The target is a glyoxalase/fosfomycin resistance/dioxygenase domain-containing protein from Actinomyces: MKADLSAYITFEGRAREALEHYQTALGGKVLIETFRKWGIPTAPGHEDDVVYGVLRTDDGFVLRVKDRASDEEPVEQGTAWALCLNGEEAERLTACWNALTEGATIIEPLQEMPWGDLNGALIDAFGIRWSVNIGSSE

The starting design is a helical minibinder of 92 residues: SNEEYKRRVAAELVEEGKRMLEAPELYEVFKSPEVIAKFVELFRIMGEIDLADVTDEEIEELVEKYKRKYAELAELLRKKVAEKEAEEARRQ

Folding the sequences together gives this model.
Amino acid sequence: MKADLSAYITFEGRAREALEHYQTALGGKVLIETFRKWGIPTAPGHEDDVVYGVLRTDDGFVLRVKDRASDEEPVEQGTAWALCLNGEEAERLTACWNALTEGATIIEPLQEMPWGDLNGALIDAFGIRWSVNIGSSE
Amino acid sequence: SNEEYKRRVAAELVEEGKRMLEAPELYEVFKSPEVIAKFVELFRIMGEIDLADVTDEEIEELVEKYKRKYAELAELLRKKVAEKEAEEARRQ
Repeated sequence: MKADLSAYITFEGRAREALEHYQTALGGKVLIETFRKWGIPTAPGHEDDVVYGVLRTDDGFVLRVKDRASDEEPVEQGTAWALCLNGEEAERLTACWNALTEGATIIEPLQEMPWGDLNGALIDAFGIRWSVNIGSSE
Repeated sequence: SNEEYKRRVAAELVEEGKRMLEAPELYEVFKSPEVIAKFVELFRIMGEIDLADVTDEEIEELVEKYKRKYAELAELLRKKVAEKEAEEARRQ
């Protein structure tokens, strides 16, 4: 297999919901593996948590997710990182932004910058930070 | 078609992987983070077969890799059981 690089985001029981939200926003295909599907023991009531989830978008981007196991450290997303969507396809990227805003906190609305790009930032419904930049094609 | 082949291969690998889970004497050792990490290695290979743009020849290579990782998981499980038995013997 060729090397790849992606975010691998840990959630507190919401990884499936998050990944399906991202699939709606970005398009693509998902694979989700759970403790229950494989009979892997976990805390009672957490059997449907995600051991491993992956979204591959139609553009070939990859996002990976999992739910924290009960014996792992608590999740702290922090402020230091964000997922960034960049491109020049204005209609498509605006649609991605709009889908990501559902349940989100808007940090900076998607708006024209002095150099002509559209740029915005949000924290999505699952606590993940996003930046979207739409460059002018001319 | 390549998509039908991918679906068949993915289903076969899931069924093969689950056969290990029919051994209830291994239940306690399945909780180990090391064992869970080995399952995730198998799931990554399944994701490449199912989601990536791979040829039939690449799928065969991934199936062989899956089988090798499955063997590693089986050996890890045997090692964990042996460690558990040794610990219980020392506590006697």

The site on the target spans a helix bearing Phe35, Lys37 and Trp38, the following loop through Ile40 and Pro41, and strands carrying Lys29 to Glu33 and Val51 to Arg56. The binder faces it mainly with its third helix. All structures and binding outcomes described here come from computation, and none has been measured.

The first variant mutates binder lysine 31 to leucine and leucine 62 to phenylalanine, residues that touch target Pro41 and Met1, respectively. The pair is expected to weaken binding greatly. No reliable bound arrangement emerges, so neither mutation can be singled out, and the starting design is kept.

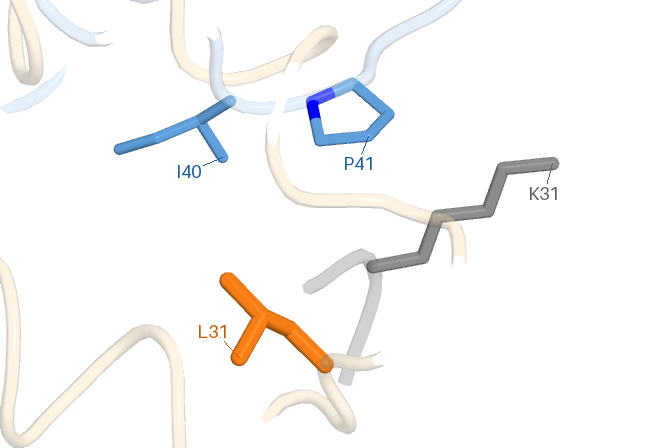
Binder lysine 31 to leucine is overlaid on the earlier pose beside target Ile40 and Pro41, with the old side chain gray, the new one orange and target residues blue. Dashes in these pictures mark polar contacts in a single prediction; the description keeps to bonds found in a majority of the models.

The next variant changes valine 14 to methionine and leucine 51 to aspartate. The valine rests on target Trp38, and the leucine sits among target Lys29, Val30, Leu31, Val54 and Arg56. Under this variant, interaction with the target is predicted to be strongly disfavoured. The binder cannot be placed with confidence. Putting a carboxylate in a largely nonpolar patch is a plausible cost, although the methionine may contribute.

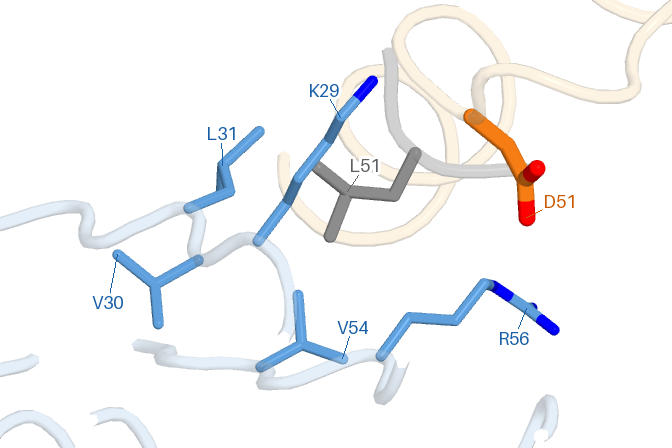
Leucine 51 to aspartate is overlaid on the earlier pose among target Lys29, Val30, Leu31, Val54 and Arg56.

Phenylalanine 30 to leucine alters a second-helix residue lying against target Pro41. With this mutation, the modelled binder appears to bind much more tightly, and it becomes the best design so far. The leucine only grazes target Gly39, Ile40 and Pro41, so added contact does not explain the gain. A smaller side chain may let the binder settle better against this loop.

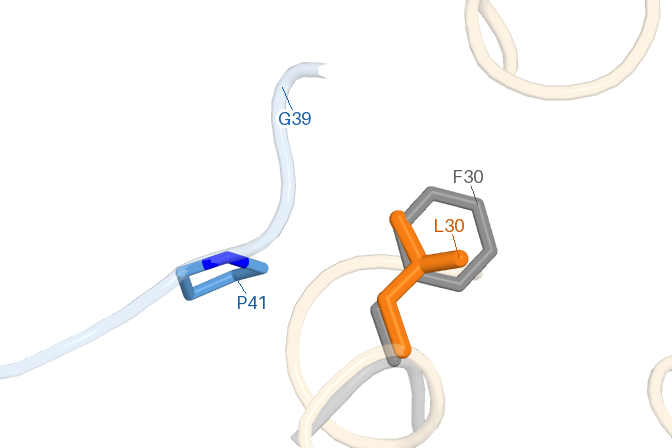
Phenylalanine 30 to leucine is shown beside target Gly39 and Pro41.

Glycine 47 to asparagine adds a side chain where the third helix just brushes target Leu31. Under this mutation, the computed interface becomes much weaker. The asparagine reaches target Val54, while binder Leu51 loses target Val30. The helix probably needs to lie close to the strands here, which glycine allows.

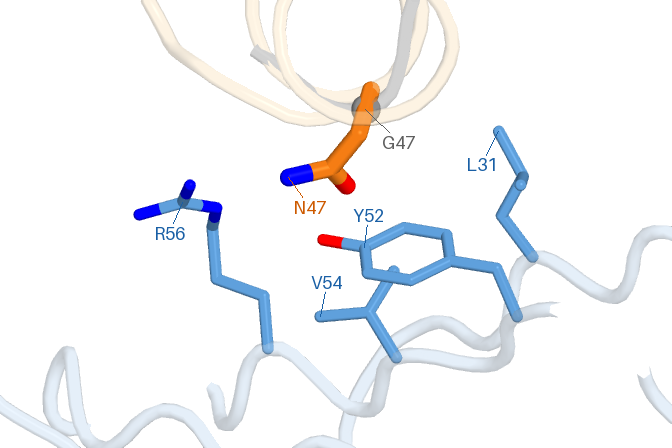
Glycine 47 to asparagine is shown with target Leu31, Tyr52, Val54 and Arg56.

Phenylalanine 39 to isoleucine is combined with glutamate 48 to lysine, both in the third helix. The ring contacts target Trp38 and Ile40, while the glutamate touches target Met1 and forms a salt bridge with target Arg56. These mutations are expected to weaken binding severely, and no dependable complex results. Lost aromatic packing and a positive charge facing the arginine could each be responsible.

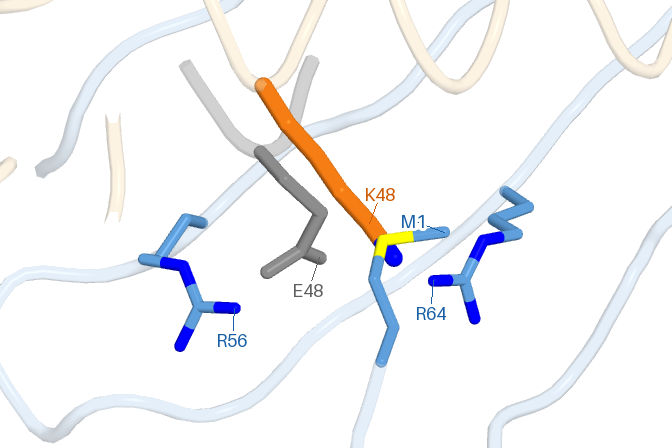
Glutamate 48 to lysine is overlaid on the earlier pose near target Met1, Arg56 and Arg64.

Valine 40 to methionine lengthens a third-helix side chain that meets target Tyr52. Interaction under this variant is predicted to be heavily disfavoured. The binder's placement is uncertain, but one reading is that the space beside the tyrosine fits only a compact residue.

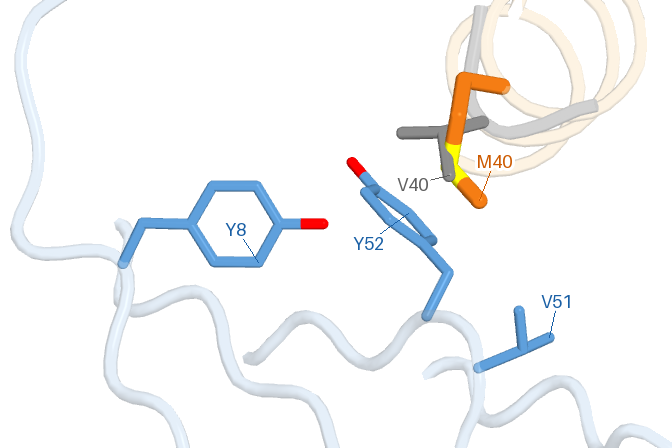
Valine 40 to methionine is shown with target Tyr8, Val51 and Tyr52.

Another third-helix variant changes isoleucine 36 to arginine and arginine 44 to glutamate. The isoleucine touches target Ile40, and the original arginine lies on target Tyr52, near the like charge of target Arg64. With both mutations, the binder is predicted to bind more tightly, and both are carried forward. Binder Arg36 lies along target Phe35 and Val51 and forms salt bridges with target Asp71 and Glu72. Binder Glu44 hydrogen-bonds to target Tyr52 and pairs with target Arg64. Better charge matching is the likely reason, though each mutation's share is unknown.

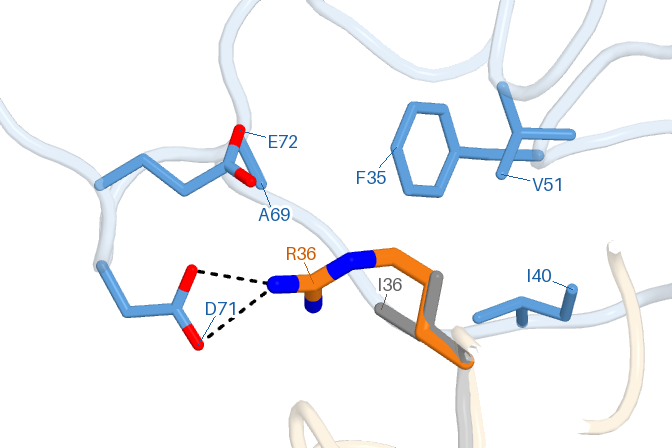
Isoleucine 36 to arginine is shown with target Phe35, Ile40, Val51, Ala69, Asp71 and Glu72.

Methionine 46 to tryptophan enlarges a third-helix residue that leans on target Trp38. The modelled interface becomes weaker. The new ring keeps that contact and adds target Leu31 and Glu33, but binder Val14 loses target Lys37 and binder Leu51 loses target Val54. Its bulk may shift the surrounding packing.

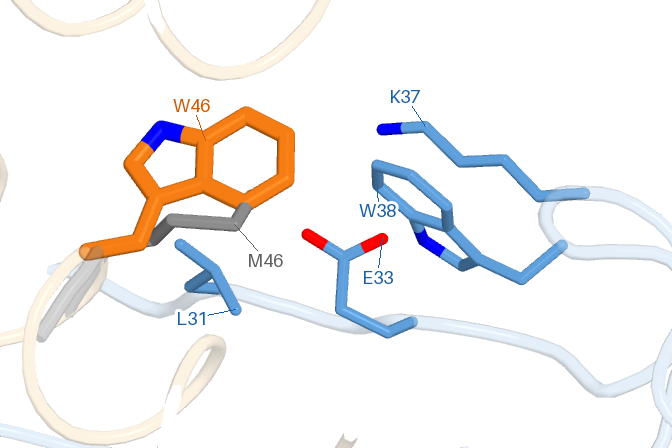
Methionine 46 to tryptophan is shown with target Leu31, Glu33, Lys37 and Trp38.

Leucine 30 to isoleucine moves the branch point of a side chain next to target Pro41. This mutation is expected to weaken binding. The isoleucine touches both Ile40 and Pro41 of the target, while binder Arg36 leaves target Val51. Since the two residues are equal in size, shape or leucine's greater preference for helices probably matters.

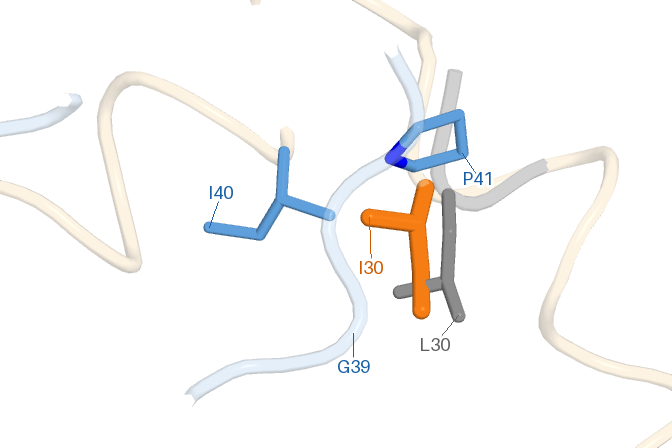
Leucine 30 to isoleucine is shown beside target Gly39, Ile40 and Pro41.

Glutamate 48 to aspartate is paired with leucine 51 to aspartate. In the best design so far, the glutamate lies near target Asp4 and the leucine covers the strand patch around target Val30 and Val54. Under this variant, interaction is computed to be strongly disfavoured. Binder Asp48 and Asp50 form salt bridges with target Arg56 and Lys29, respectively, but binder Asp51 retains only target Arg56. The new ion pairs apparently cannot replace the leucine's nonpolar packing.

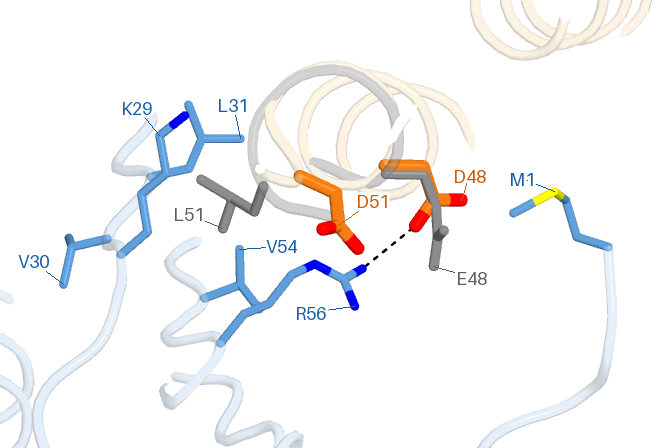
Leucine 51 to aspartate and glutamate 48 to aspartate are shown with target Met1, Lys29, Val30, Leu31, Val54 and Arg56.

Leucine 51 to tryptophan places a large aromatic residue on that same patch. With this mutation, the modelled binder appears to bind less tightly. The ring keeps target Val54 and Arg56 but loses target Lys29, Val30 and Leu31, suggesting that the patch selects for shape as well as hydrophobicity.

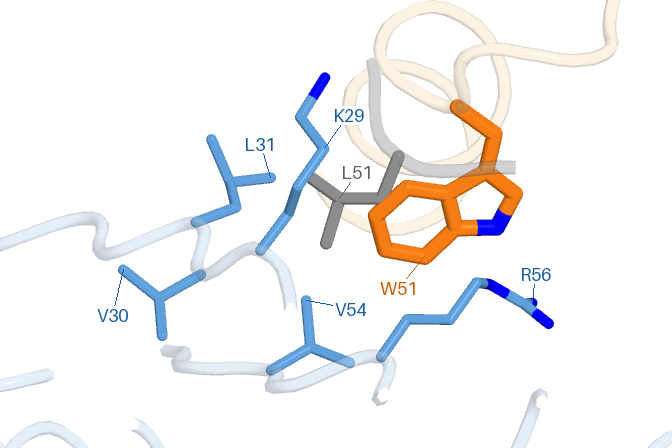
Leucine 51 to tryptophan is shown among target Lys29, Val30, Leu31, Val54 and Arg56.

Glycine 17 to tyrosine accompanies arginine 36 to asparagine. The first-helix glycine scarcely reaches target Trp38, whereas the arginine engages target Phe35, Val51, Asp71 and Glu72. Under these mutations, the interface is predicted to become weaker. The tyrosine rests on target Trp38 and hydrogen-bonds to its backbone, but the asparagine makes no lasting contact, and binder Lys18, Leu21 and Val40 also lose contacts. The missing salt bridges may outweigh anything the tyrosine adds.

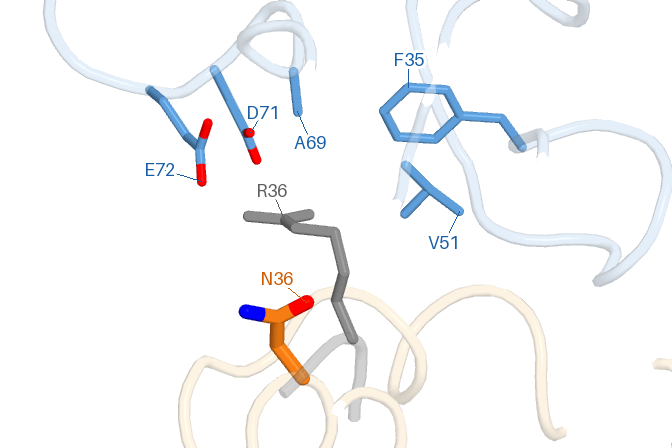
Arginine 36 to asparagine is shown with target Phe35, Val51, Ala69, Asp71 and Glu72.

Aspartate 50 to leucine changes a residue late in the third helix that skims target Leu31. It is expected to improve binding and is carried forward. The leucine itself only brushes target Lys29 and Leu31, while binder Met46 shifts from target Trp38 to target Leu31. These contacts do not clearly explain the gain, though removing a charge beside a nonpolar surface may help.

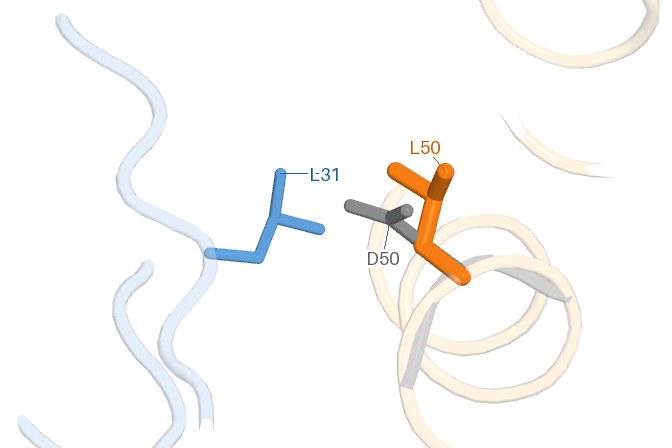
Aspartate 50 to leucine is shown beside target Leu31.

Lysine 18 to arginine preserves the charge of a first-helix residue resting on target Trp38. Interaction is predicted to be essentially unaffected, and the lysine stays. The arginine adds contact with target Lys37, including a hydrogen bond to its backbone, which may do little more than replace one made with water.

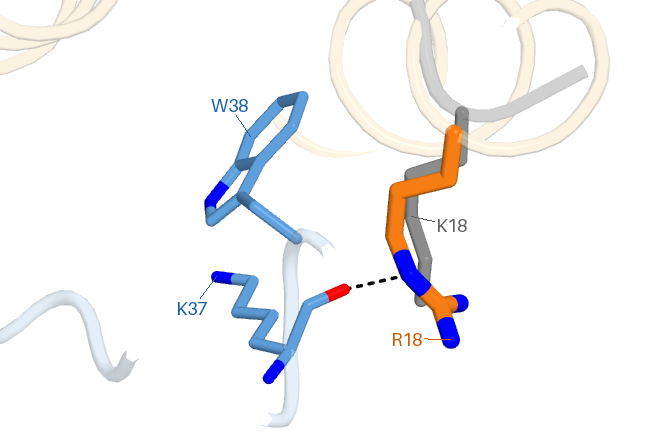
Lysine 18 to arginine is shown with target Lys37 and Trp38.

Glutamate 3 to tryptophan is combined with phenylalanine 43 to tryptophan. The first-helix glutamate forms a salt bridge with target Lys29, and the third-helix phenylalanine sits among target Glu33, Trp38, Val51 and Tyr52. With this pair, the binder is predicted to bind less tightly. Binder Trp3 finds no stable partner. Binder Trp43 adds target Ile40, but binder Arg36, Glu44 and Leu51 each give up a contact. Either the lost charge pairing or crowding by the larger ring could account for the result.

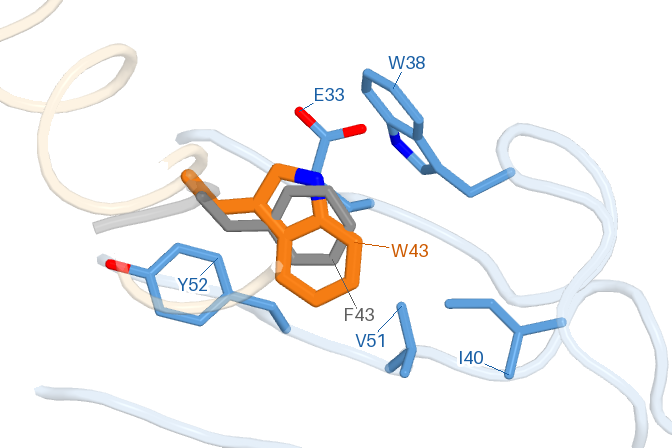
Phenylalanine 43 to tryptophan is shown among target Glu33, Trp38, Ile40, Val51 and Tyr52.

Valine 14 to glutamate and glycine 17 to leucine alter successive turns of the first helix, where the valine contacts target Trp38 and the glycine hardly does. Under these mutations, the computed interface becomes stronger, and both enter the best design so far. Both new side chains lie against target Trp38, while binder Leu21 and Phe39 lose contact with it. The glutamate also forms a salt bridge with target Lys37, despite nearby target Glu33. The ion pair, the new packing or both may supply the gain.

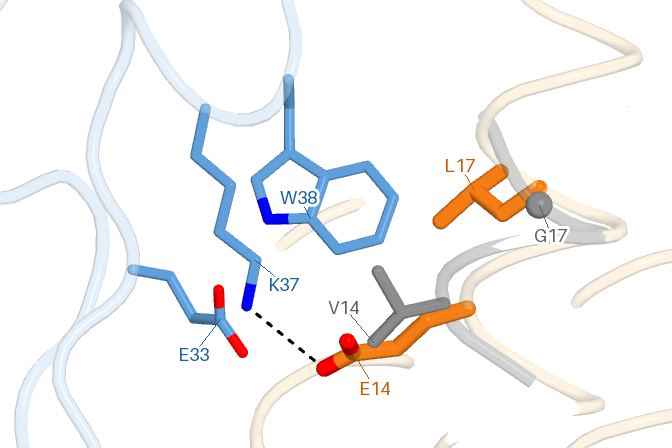
Valine 14 to glutamate and glycine 17 to leucine are shown with target Glu33, Lys37 and Trp38.

Phenylalanine 43 to tryptophan is next paired with leucine 51 to glutamate. The phenylalanine occupies its pocket between target Trp38 and Tyr52, and the leucine touches target Lys29, Val30 and Arg56. Interaction under this variant is predicted to be sharply disfavoured, with no trustworthy bound structure. This agrees with the earlier variants carrying an acid at binder position 51, although the tryptophan may add to the loss.

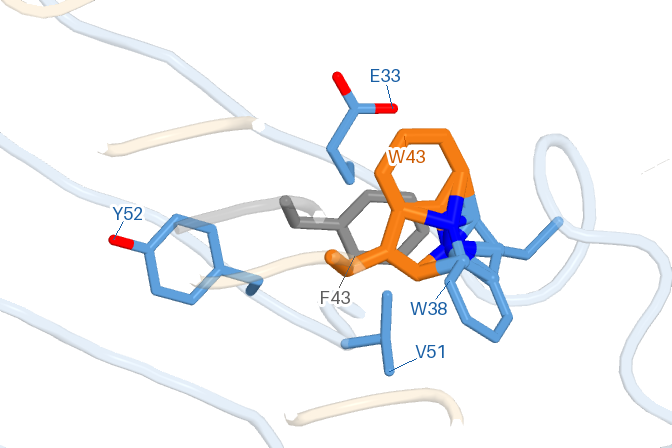
Phenylalanine 43 to tryptophan is shown with target Glu33, Trp38, Val51 and Tyr52.

Lysine 18 to glutamate and leucine 30 to valine change residues that touch target Trp38 and Pro41, respectively. Together they are expected to weaken binding. The glutamate keeps its contact, but the valine only skims target Gly39 and Pro41, and binder Tyr27 loses the proline. Valine, branched near the backbone like isoleucine, may fit this loop less well.

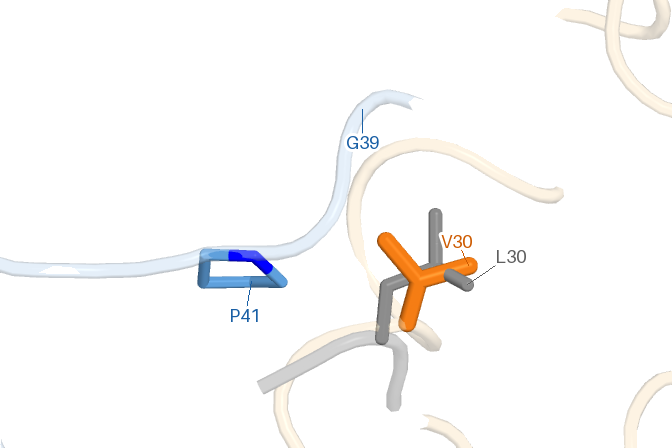
Leucine 30 to valine is shown beside target Gly39 and Pro41.

Lysine 18 to glutamate is also combined with proline 33 to lysine. The original lysine rests on target Trp38, and the proline, at the start of the third helix, lightly touches target Asp71. With these mutations, the modelled binder appears to bind about as tightly, and neither is retained. Binder Glu18 stays on the tryptophan, and binder Lys33 hydrogen-bonds to the backbone of target Asp71. Unless the two effects cancel, the glutamate is tolerated, which points to the valine as the cost in the preceding variant.

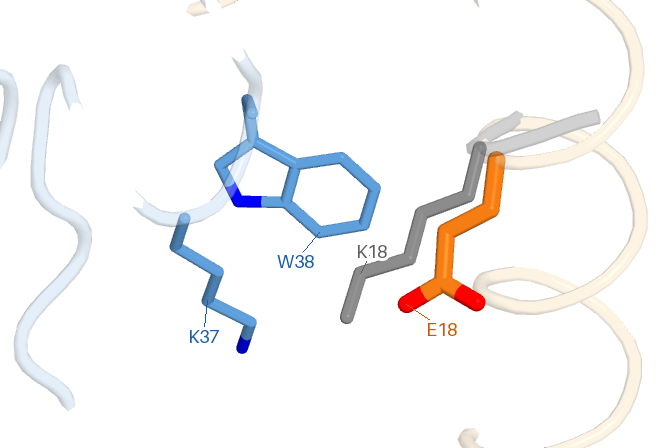
Lysine 18 to glutamate is shown with target Lys37 and Trp38.

The best design overall carries valine 14 to glutamate, glycine 17 to leucine, phenylalanine 30 to leucine, isoleucine 36 to arginine, arginine 44 to glutamate and aspartate 50 to leucine. It is predicted to bind far better than the starting design, with a confidently modelled interface.

Its sequence is: SNEEYKRRVAAELEEELKRMLEAPELYEVLKSPEVRAKFVELFEIMGEILLADVTDEEIEELVEKYKRKYAELAELLRKKVAEKEAEEARRQ

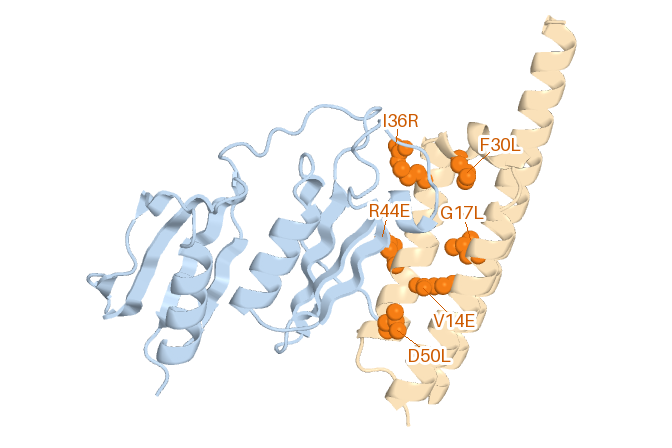
The whole final complex is shown with the target pale blue, the binder pale orange and the side chains that differ from the start as orange spheres.

The predictions favour a binder with closely fitted nonpolar residues flanked by matched charges. On the binder's third helix, this means leucine at 51 on the target strands, phenylalanine at 39 and 43, compact valine at 40, glycine at 47, methionine at 46 and leucine over aspartate at 50. Leucine at binder position 30 suits the loop around target Pro41 better than phenylalanine, isoleucine or, probably, valine. Arginine at 36, reaching target Asp71 and Glu72, is favoured together with glutamate at 44 beside target Tyr52. Glutamate at 14 and leucine at 17 are likewise favoured as a pair around target Lys37 and Trp38, while binder position 18 seems tolerant. The predictions argue against acids at 51, longer side chains at 40 and 47, and tryptophan at 46, 51 or possibly 43, even where the replacement makes new contacts.